Biochemist: The target is a calponin-homology (CH) domain-containing protein from Trichoplax, with this sequence: MDENPKDSGNDGSVRKRVGPKVNSSQEKRVMKWIGRCIRESIGEDAYGALRDGVALIKLYNALCPDMHLEYVKPTTLEDQKQNIELFLDYAQDFEVSAEDLFEVEHLLEGTNIPQVLYGIEAFARHIEICGFVVPPFQ

The starting design is a 66-residue minibinder: SELEEEEEFLKFLMKIVVDIMAFIKQLLEEGEGDEEALEEAMSIARRIHSILKKKLKDVQRKIKKQ

Co-folded model of the target and the binder:
């Protein structure tokens, strides 16, 4: 875990159960990194930018040129779910532990965005271990 | 089933190959040994990983069709 000053606020504006709070430093770092990898400006809102799964498929294709994944145009929630599932299915091929990766619901429903961000970081490390060129997080 | 046993075996082989790639990468980063030979070994390991990945996805598709 990268140690920046933590966002200490657990804002009570989230409905019944407050999910884990997103660390804004981590969110900005990961989202900027993704944008660099896919050569697109996608902003810094991880839930908004990643929930349809398209950026994740583009990330996979950018880092793993040996395979090319085809995403579906995300017009329905099922399309979005399908894209996320495709990413997760292929990310597991690099031995990212189940504990470090994330579940579809964490992203699709926004229930655990911190886990999504950690899972993306873990994926990047495992890709780099396998000899692919991975831009550094900064 | 035989397909599920094959899937488990392929996952085991993929874990081994990933561990081997991690070791080769560590040696390359530390400047240990013959860099050209290590880079060739990494290329071979990545090819094996790609082959195992394709076989695993084929097996998983067959299991889904059962």
């Amino acid at each position: 875990m990268d140690e920046n000053p933590k966002d200490s606020g657990n804002d009570g504006s989230v409905r019944k159960r407050v999910g884990p709070k997103v660390n804004s430093s981590q969110e900005k770092r990961v989202m900027k990194w993704i944008g660099r990898c896919i050569r697109e400006s996608i902003g810094e809102d991880a839930y908004g930018a990643l929930r349809d799964g398209v950026a994740l498929i583009k990330l996979y294709n950018a880092l793993c040129p040996d395979m090319h994944l085809e995403y579906v145009k995300p017009t329905t929630l099922e399309d979005q779910k399908q894209n996320i599932e495709l990413f997760l299915d292929y990310a597991q091929d690099f031995e990212v532990s189940a504990e470090d990766l994330f579940e579809v619901e964490h992203l699709l429903e926004g229930t655990n965005i911190p886990q999504v961000l950690y899972g993306i970081e873990a994926f990047a490390r495992h890709i780099e271990i396998c000899g692919f060129v991975v831009p550094p997080f900064q | 089933s035989e397909l599920e046993e094959e899937e488990e075996f392929l996952k085991f082989l993929m874990k081994i190959v990933v561990d081997i790639m991690a070791f080769i990468k560590q040696l390359l980063e530390e400047g240990e040994g013959d860099e050209e030979a290590l880079e060739e070994a990494m290329s071979i390991a990545r090819r094996i990983h790609s082959i195992l990945k394709k076989k695993l996805k084929d097996v998983q598709r067959k299991i889904k069709k059962q």

Where do they meet?

Structural biologist: The binder lays two helices across a site with an acidic side, including target residues D66, D89, D93 and E95. Alongside are the target's more hydrophobic M67, Y90 and F94, and a stretch where I129 and C130 end a helix and lead into a loop at G131 and F132. Every structure and every effect on binding here is computed, not measured.

Biochemist: What does M to Q at position 42, in the binder's second helix, do?

Structural biologist: Predicted affinity stays about the same, so the starting design remains the current lead. M42 rests against target C130 and G131, which glutamine only grazes. Contacts gained elsewhere, including a salt bridge from binder R46 to target D66, may offset the looser packing.

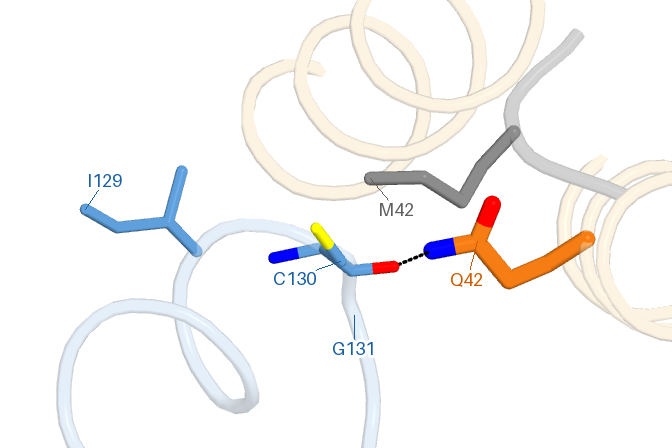
M to Q at position 42, with the old side chain gray, the new one orange, and target I129, C130 and G131 blue. Dashes in these pictures mark polar contacts in a single prediction; the text follows the consensus of the predictions, so the two can differ.

Biochemist: And Q to H at position 60?

Structural biologist: There is no real change in predicted affinity, and Q60 stays. Late in the second helix, it just brushes target D89, while histidine finds no lasting partner. That contact appears to contribute little.

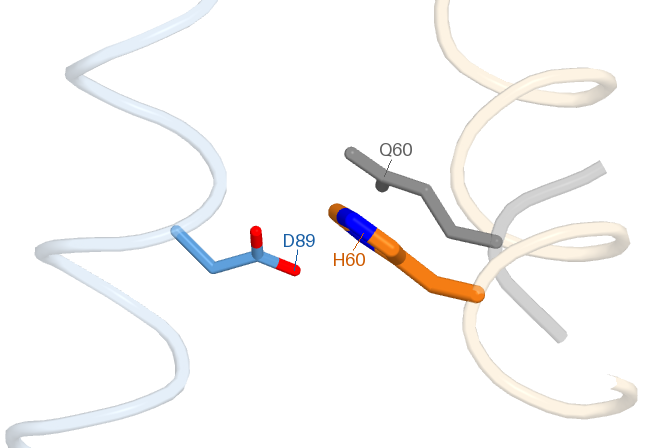
Q to H at position 60, beside target D89.

Biochemist: What about L to N at position 56, one turn back?

Structural biologist: Predicted affinity holds roughly level, and the mutation is not kept. Leucine's marginal contact with target D93 disappears, as does the packing of binder M14 on that aspartate, at little apparent cost.

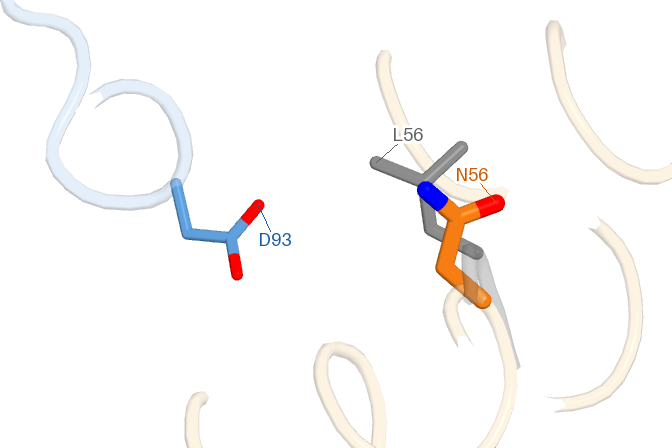
L to N at position 56, beside target D93.

Biochemist: How does H to D at position 49 fare?

Structural biologist: Predicted affinity decreases. H49, midway along the second helix, hydrogen-bonds to the backbone of target D93 and lies against F94. The variant cannot be placed reliably, so its contacts are unknown, but a carboxylate beside D93 would probably be repelled.

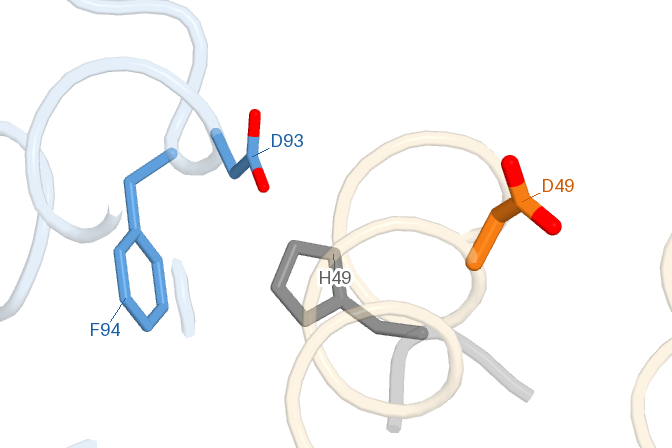
H to D at position 49, with target D93 and F94.

Biochemist: In the first helix, what happens with V to K at position 18?

Structural biologist: It lowers predicted affinity and leaves the binding mode uncertain. Valine sits against target E95 and C130. Lysine might seem a natural partner for E95, but I suspect this spot suits a compact, nonpolar side chain better than a long, charged one.

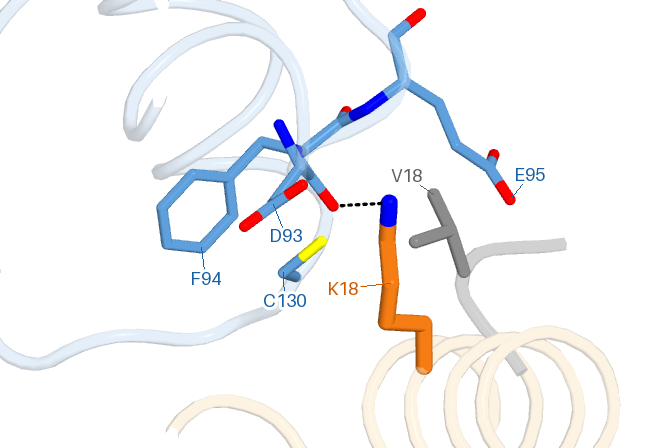
V to K at position 18, with target D93, F94, E95 and C130.

Biochemist: And M to Y at position 21?

Structural biologist: Predicted affinity decreases here too. M21 reaches from the first helix to target C130. No dependable arrangement emerges with tyrosine, perhaps because its rigid ring cannot adapt as flexible methionine does.

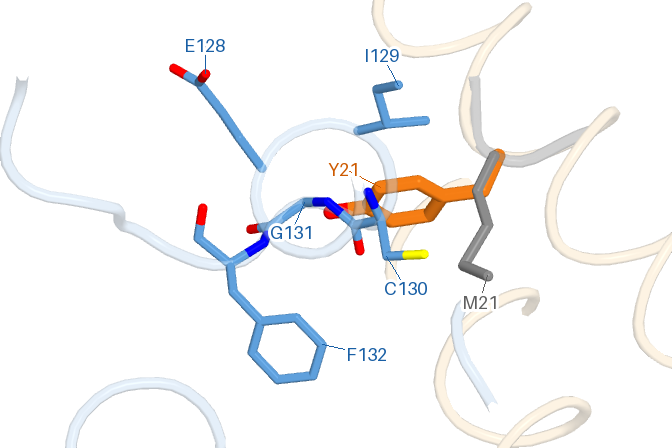
M to Y at position 21, overlaid on the current lead's pose near target E128 through F132.

Biochemist: Suppose K to R at position 25, L to A at position 56 and K to S at position 57 come together?

Structural biologist: The combination decreases predicted affinity, with no trustworthy docking. In the current lead, K25 touches target I129, L56 skims D93, and K57 lies on Y90 while forming salt bridges with D89 and D93. Serine cannot make those bridges, but the loss cannot be assigned to one mutation.

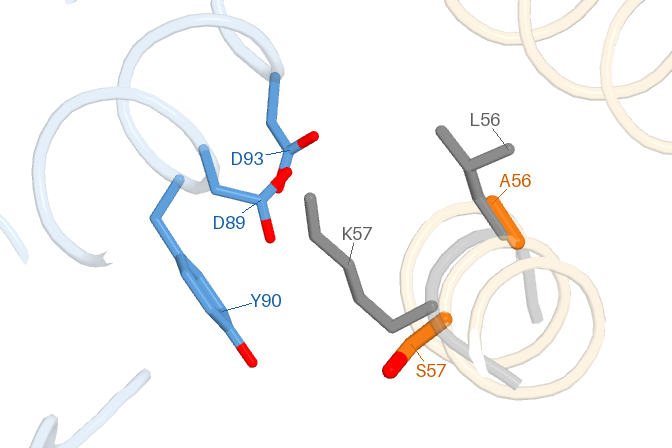
K to S at position 57 and L to A at position 56, overlaid on the current lead's pose near target D89, Y90 and D93.

Biochemist: What does A to P at position 22 give?

Structural biologist: A decrease in predicted affinity. Alanine only grazes target I129, and the variant's placement is unresolved. Proline lacks the backbone NH that helical hydrogen bonding needs, so it may distort the first helix.

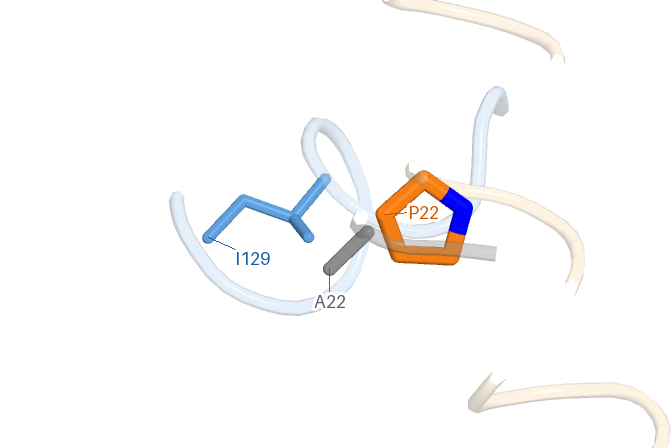
A to P at position 22, beside target I129.

Biochemist: And K to F at position 53, in the second helix?

Structural biologist: Predicted affinity falls. Lysine hydrogen-bonds to target Y60 and runs alongside M67 and D93. Phenylalanine offers neither a side-chain donor nor a positive charge for this acidic neighborhood, which could explain why no convincing complex emerges.

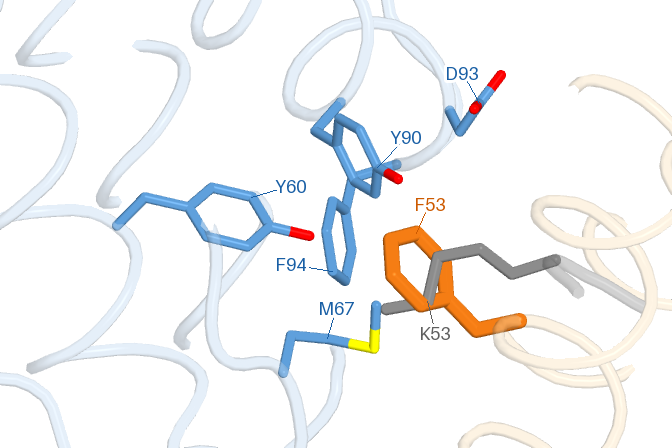
K to F at position 53, with target Y60, M67, Y90, D93 and F94.

Biochemist: How about R to L at position 46, K to V at position 53 and K to Y at position 57?

Structural biologist: Together they decrease predicted affinity. Binder R46 lies along target C130, G131 and F132, and both lysines contact D93. The new contacts are uncertain, but stripping three positive charges from a helix facing an acidic surface is a plausible cause.

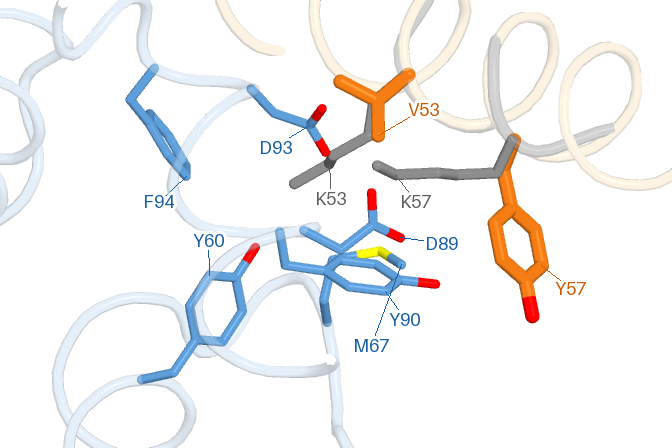
K to V at position 53 and K to Y at position 57, overlaid on the current lead's pose near target Y60, M67, D89, Y90 and D93.

Biochemist: Back in the first helix, what of M to V at position 21, A to E at position 22 and K to Q at position 25?

Structural biologist: Predicted affinity goes down, and the binder has no clear placement. The original residues face target I129 and C130. Valine's shorter reach or the shift toward negative charge could matter, though this variant cannot separate them.

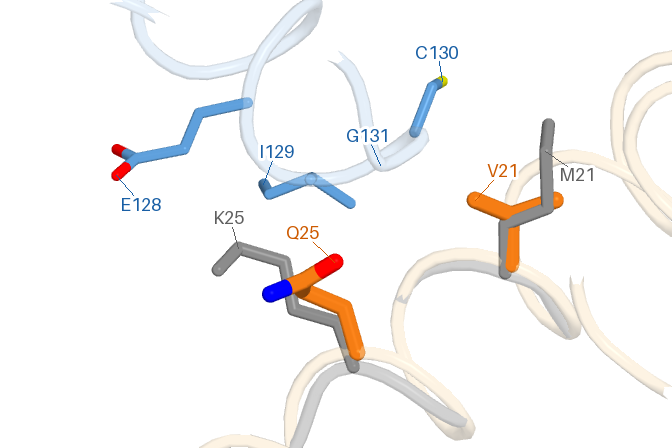
K to Q at position 25 and M to V at position 21, overlaid on the current lead's pose near target E128 through G131.

Biochemist: And K to V at position 25 alone?

Structural biologist: That also decreases predicted affinity, without a reliable structure to show why. Lysine's long chain reaches target I129. Valine may fall short, and it is also uncharged and less comfortable in a helix.

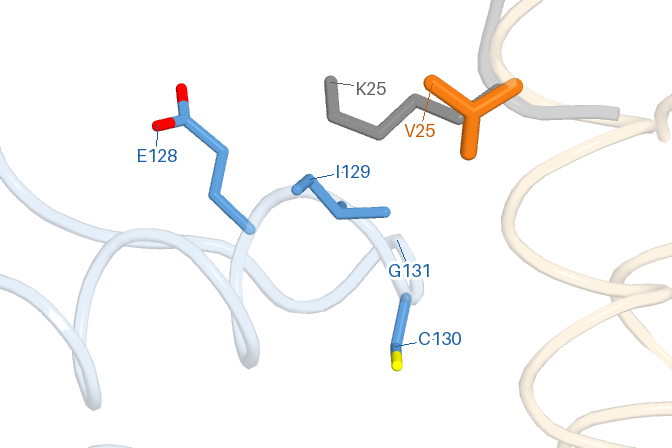
K to V at position 25, with target E128 through G131.

Biochemist: What follows from M to K at position 14, K to S at position 25 and R to K at position 46?

Structural biologist: Predicted affinity decreases. The original residues lean on target D93, I129 and the C130 to F132 stretch, respectively. With all three changed and the resulting pose doubtful, the contacts do not identify a cause.

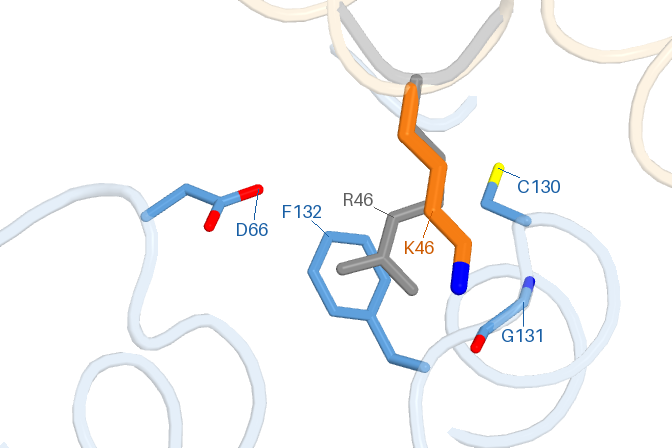
R to K at position 46, overlaid on the current lead's pose near target D66, C130, G131 and F132.

Biochemist: And K to E at position 15, R to A at position 46 and Q to N at position 60?

Structural biologist: Predicted affinity drops, so the starting design is still the current lead. Binder K15 touches target E95, which a glutamate might repel, and alanine lacks arginine's reach toward F132. Q60 is peripheral. These remain guesses, since the variant has no settled position.

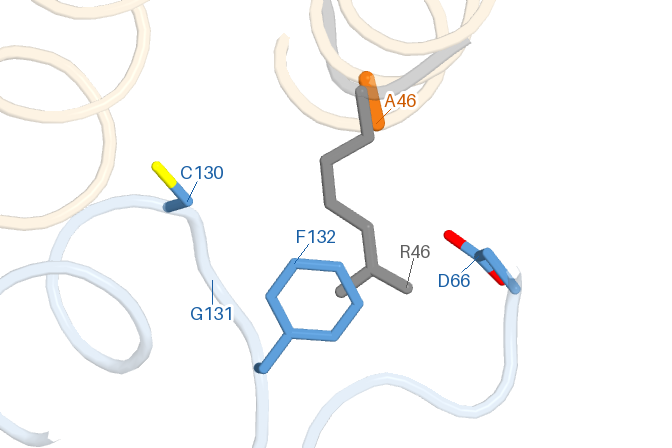
R to A at position 46, overlaid on the current lead's pose near target D66, C130, G131 and F132.

Biochemist: What about A to K at position 22, S to A at position 50 and K to V at position 57?

Structural biologist: Predicted affinity increases greatly, and this variant becomes the current lead. Where alanine hardly reached the target, K22 forms a salt bridge with E95 and lies across I129 and C130, using both its charged tip and its hydrocarbon stem. A50 meets target D66, where serine had no steady contact. V57 keeps the packing on target Y90 but gives up the bridges to D89 and D93, while binder K53 picks up D89. Binder H49 loses its backbone hydrogen bond, and K15 its packing on E95. No single mutation can take the credit.

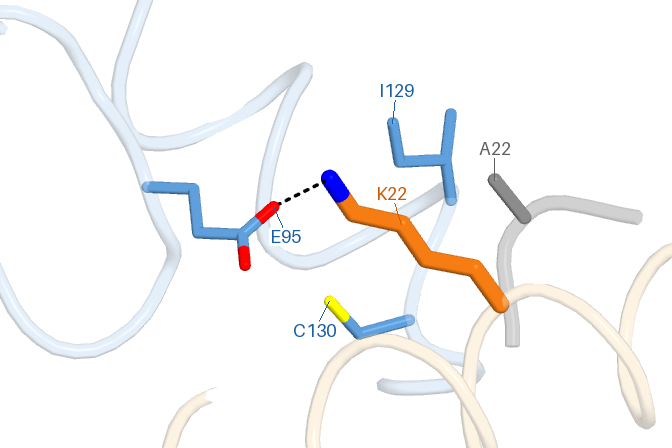
A to K at position 22, with target E95, I129 and C130.

Biochemist: On that background, what does R to K at position 46 do?

Structural biologist: It increases predicted affinity and is carried forward. Arginine here bridges to target D66 and rests on F132. Lysine keeps F132 and trades the bridge for a hydrogen bond to the G131 backbone, while binder K25 also gains contact with G131. The shorter side chain may fit this loop better. The same mutation was in an earlier losing trio, so a group's result need not apply to each member.

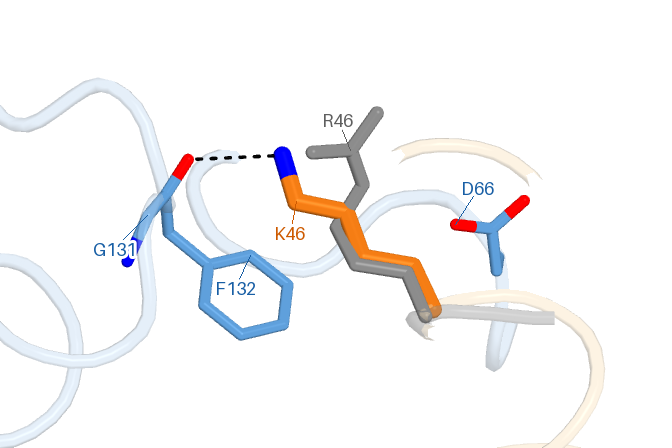
R to K at position 46, with target D66, G131 and F132.

Biochemist: And M to R at position 14, K to V at position 46 and H to K at position 49?

Structural biologist: Predicted affinity decreases sharply, and no credible pose remains. Valine cannot make lysine's hydrogen bond to target G131. The other mutations may disturb the packing of M14 on target D93 and of H49 on D93 and F94, but their shares are unknown.

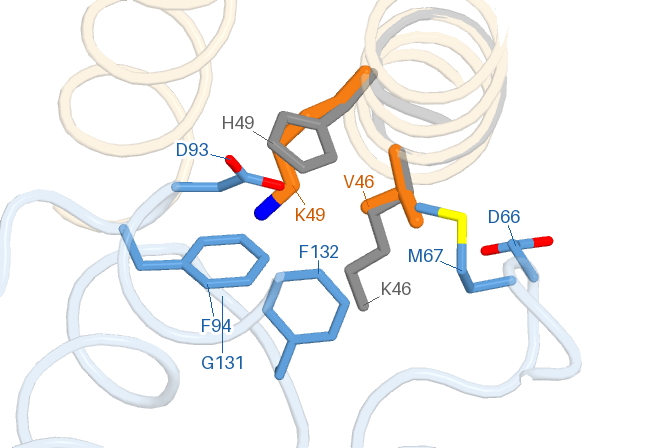
K to V at position 46 and H to K at position 49, overlaid on the current lead's pose near target D93, F94, G131 and F132.

Biochemist: How does H to F at position 49 compare?

Structural biologist: Predicted affinity is essentially unchanged, so histidine stays. Phenylalanine keeps the contacts with target D93 and F94 and adds M67, although binder K54 loses M67 and M42 loses C130. Taken with the aspartate result, this suggests that a ring's packing matters more here than hydrogen bonding.

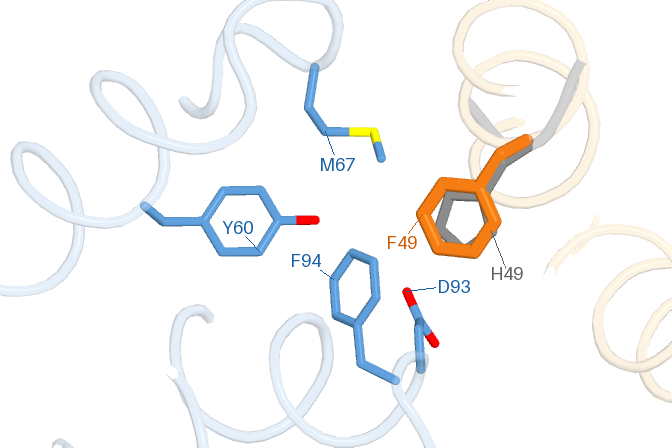
H to F at position 49, with target Y60, M67, D93 and F94.

Biochemist: And M to Y at position 42?

Structural biologist: There is a large decrease in predicted affinity. Methionine fits against target C130 and G131, whereas the tyrosine variant cannot be docked with confidence. Since glutamine was tolerated in the starting design, ring bulk seems a likelier problem than polarity.

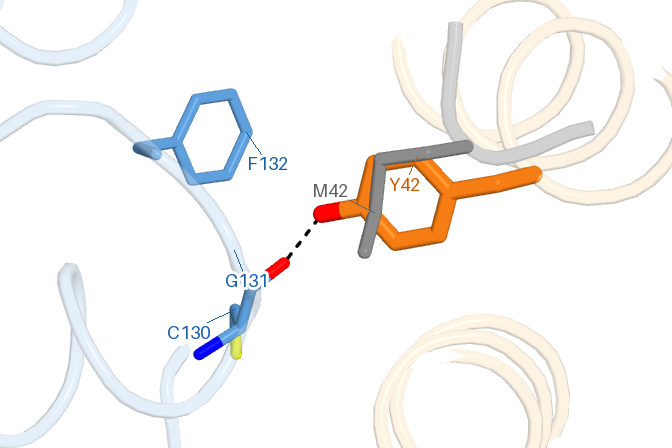
M to Y at position 42, with target C130, G131 and F132.

Biochemist: Which design comes out best overall?

Structural biologist: The one carrying K22, K46, A50 and V57, with a confidently modelled interface and predicted affinity far above the start: SELEEEEEFLKFLMKIVVDIMKFIKQLLEEGEGDEEALEEAMSIAKRIHAILKKKLVDVQRKIKKQ

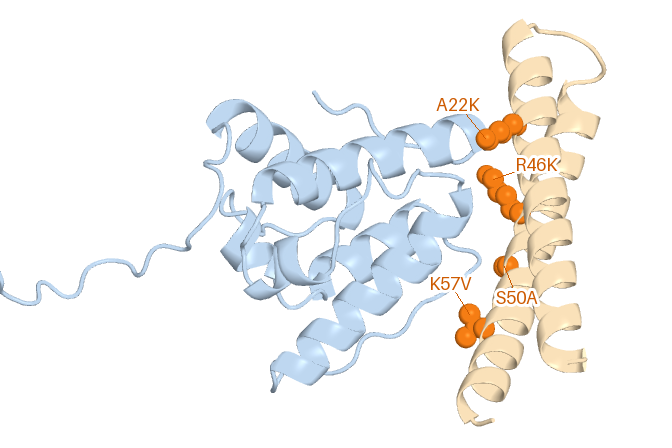
The final complex, with the target pale blue, the binder pale orange and side chains that differ from the start as orange spheres.

Biochemist: So what does this target want from a binder?

Structural biologist: The predictions favor well-placed lysines amid close packing. On the first helix, K22 pairs with target E95 and covers I129 and C130, flanked by compact V18, flexible M21 and long K25. On the second, K46 hydrogen-bonds to the target's G131 backbone, and K53 bridges D89 and D93. Position 42 suits a flexible chain, position 49 a ring against target F94, and the best design has small nonpolar residues at 50 and 57. Positions 56 and 60 seem to matter little.

The predictions disfavor tyrosine at binder positions 21 and 42, phenylalanine at 53, proline at 22, valine at 25 and aspartate at 49. Positive charge alone is not enough, as lysine at 18 shows: it appears to help where the side chain also has room to pack.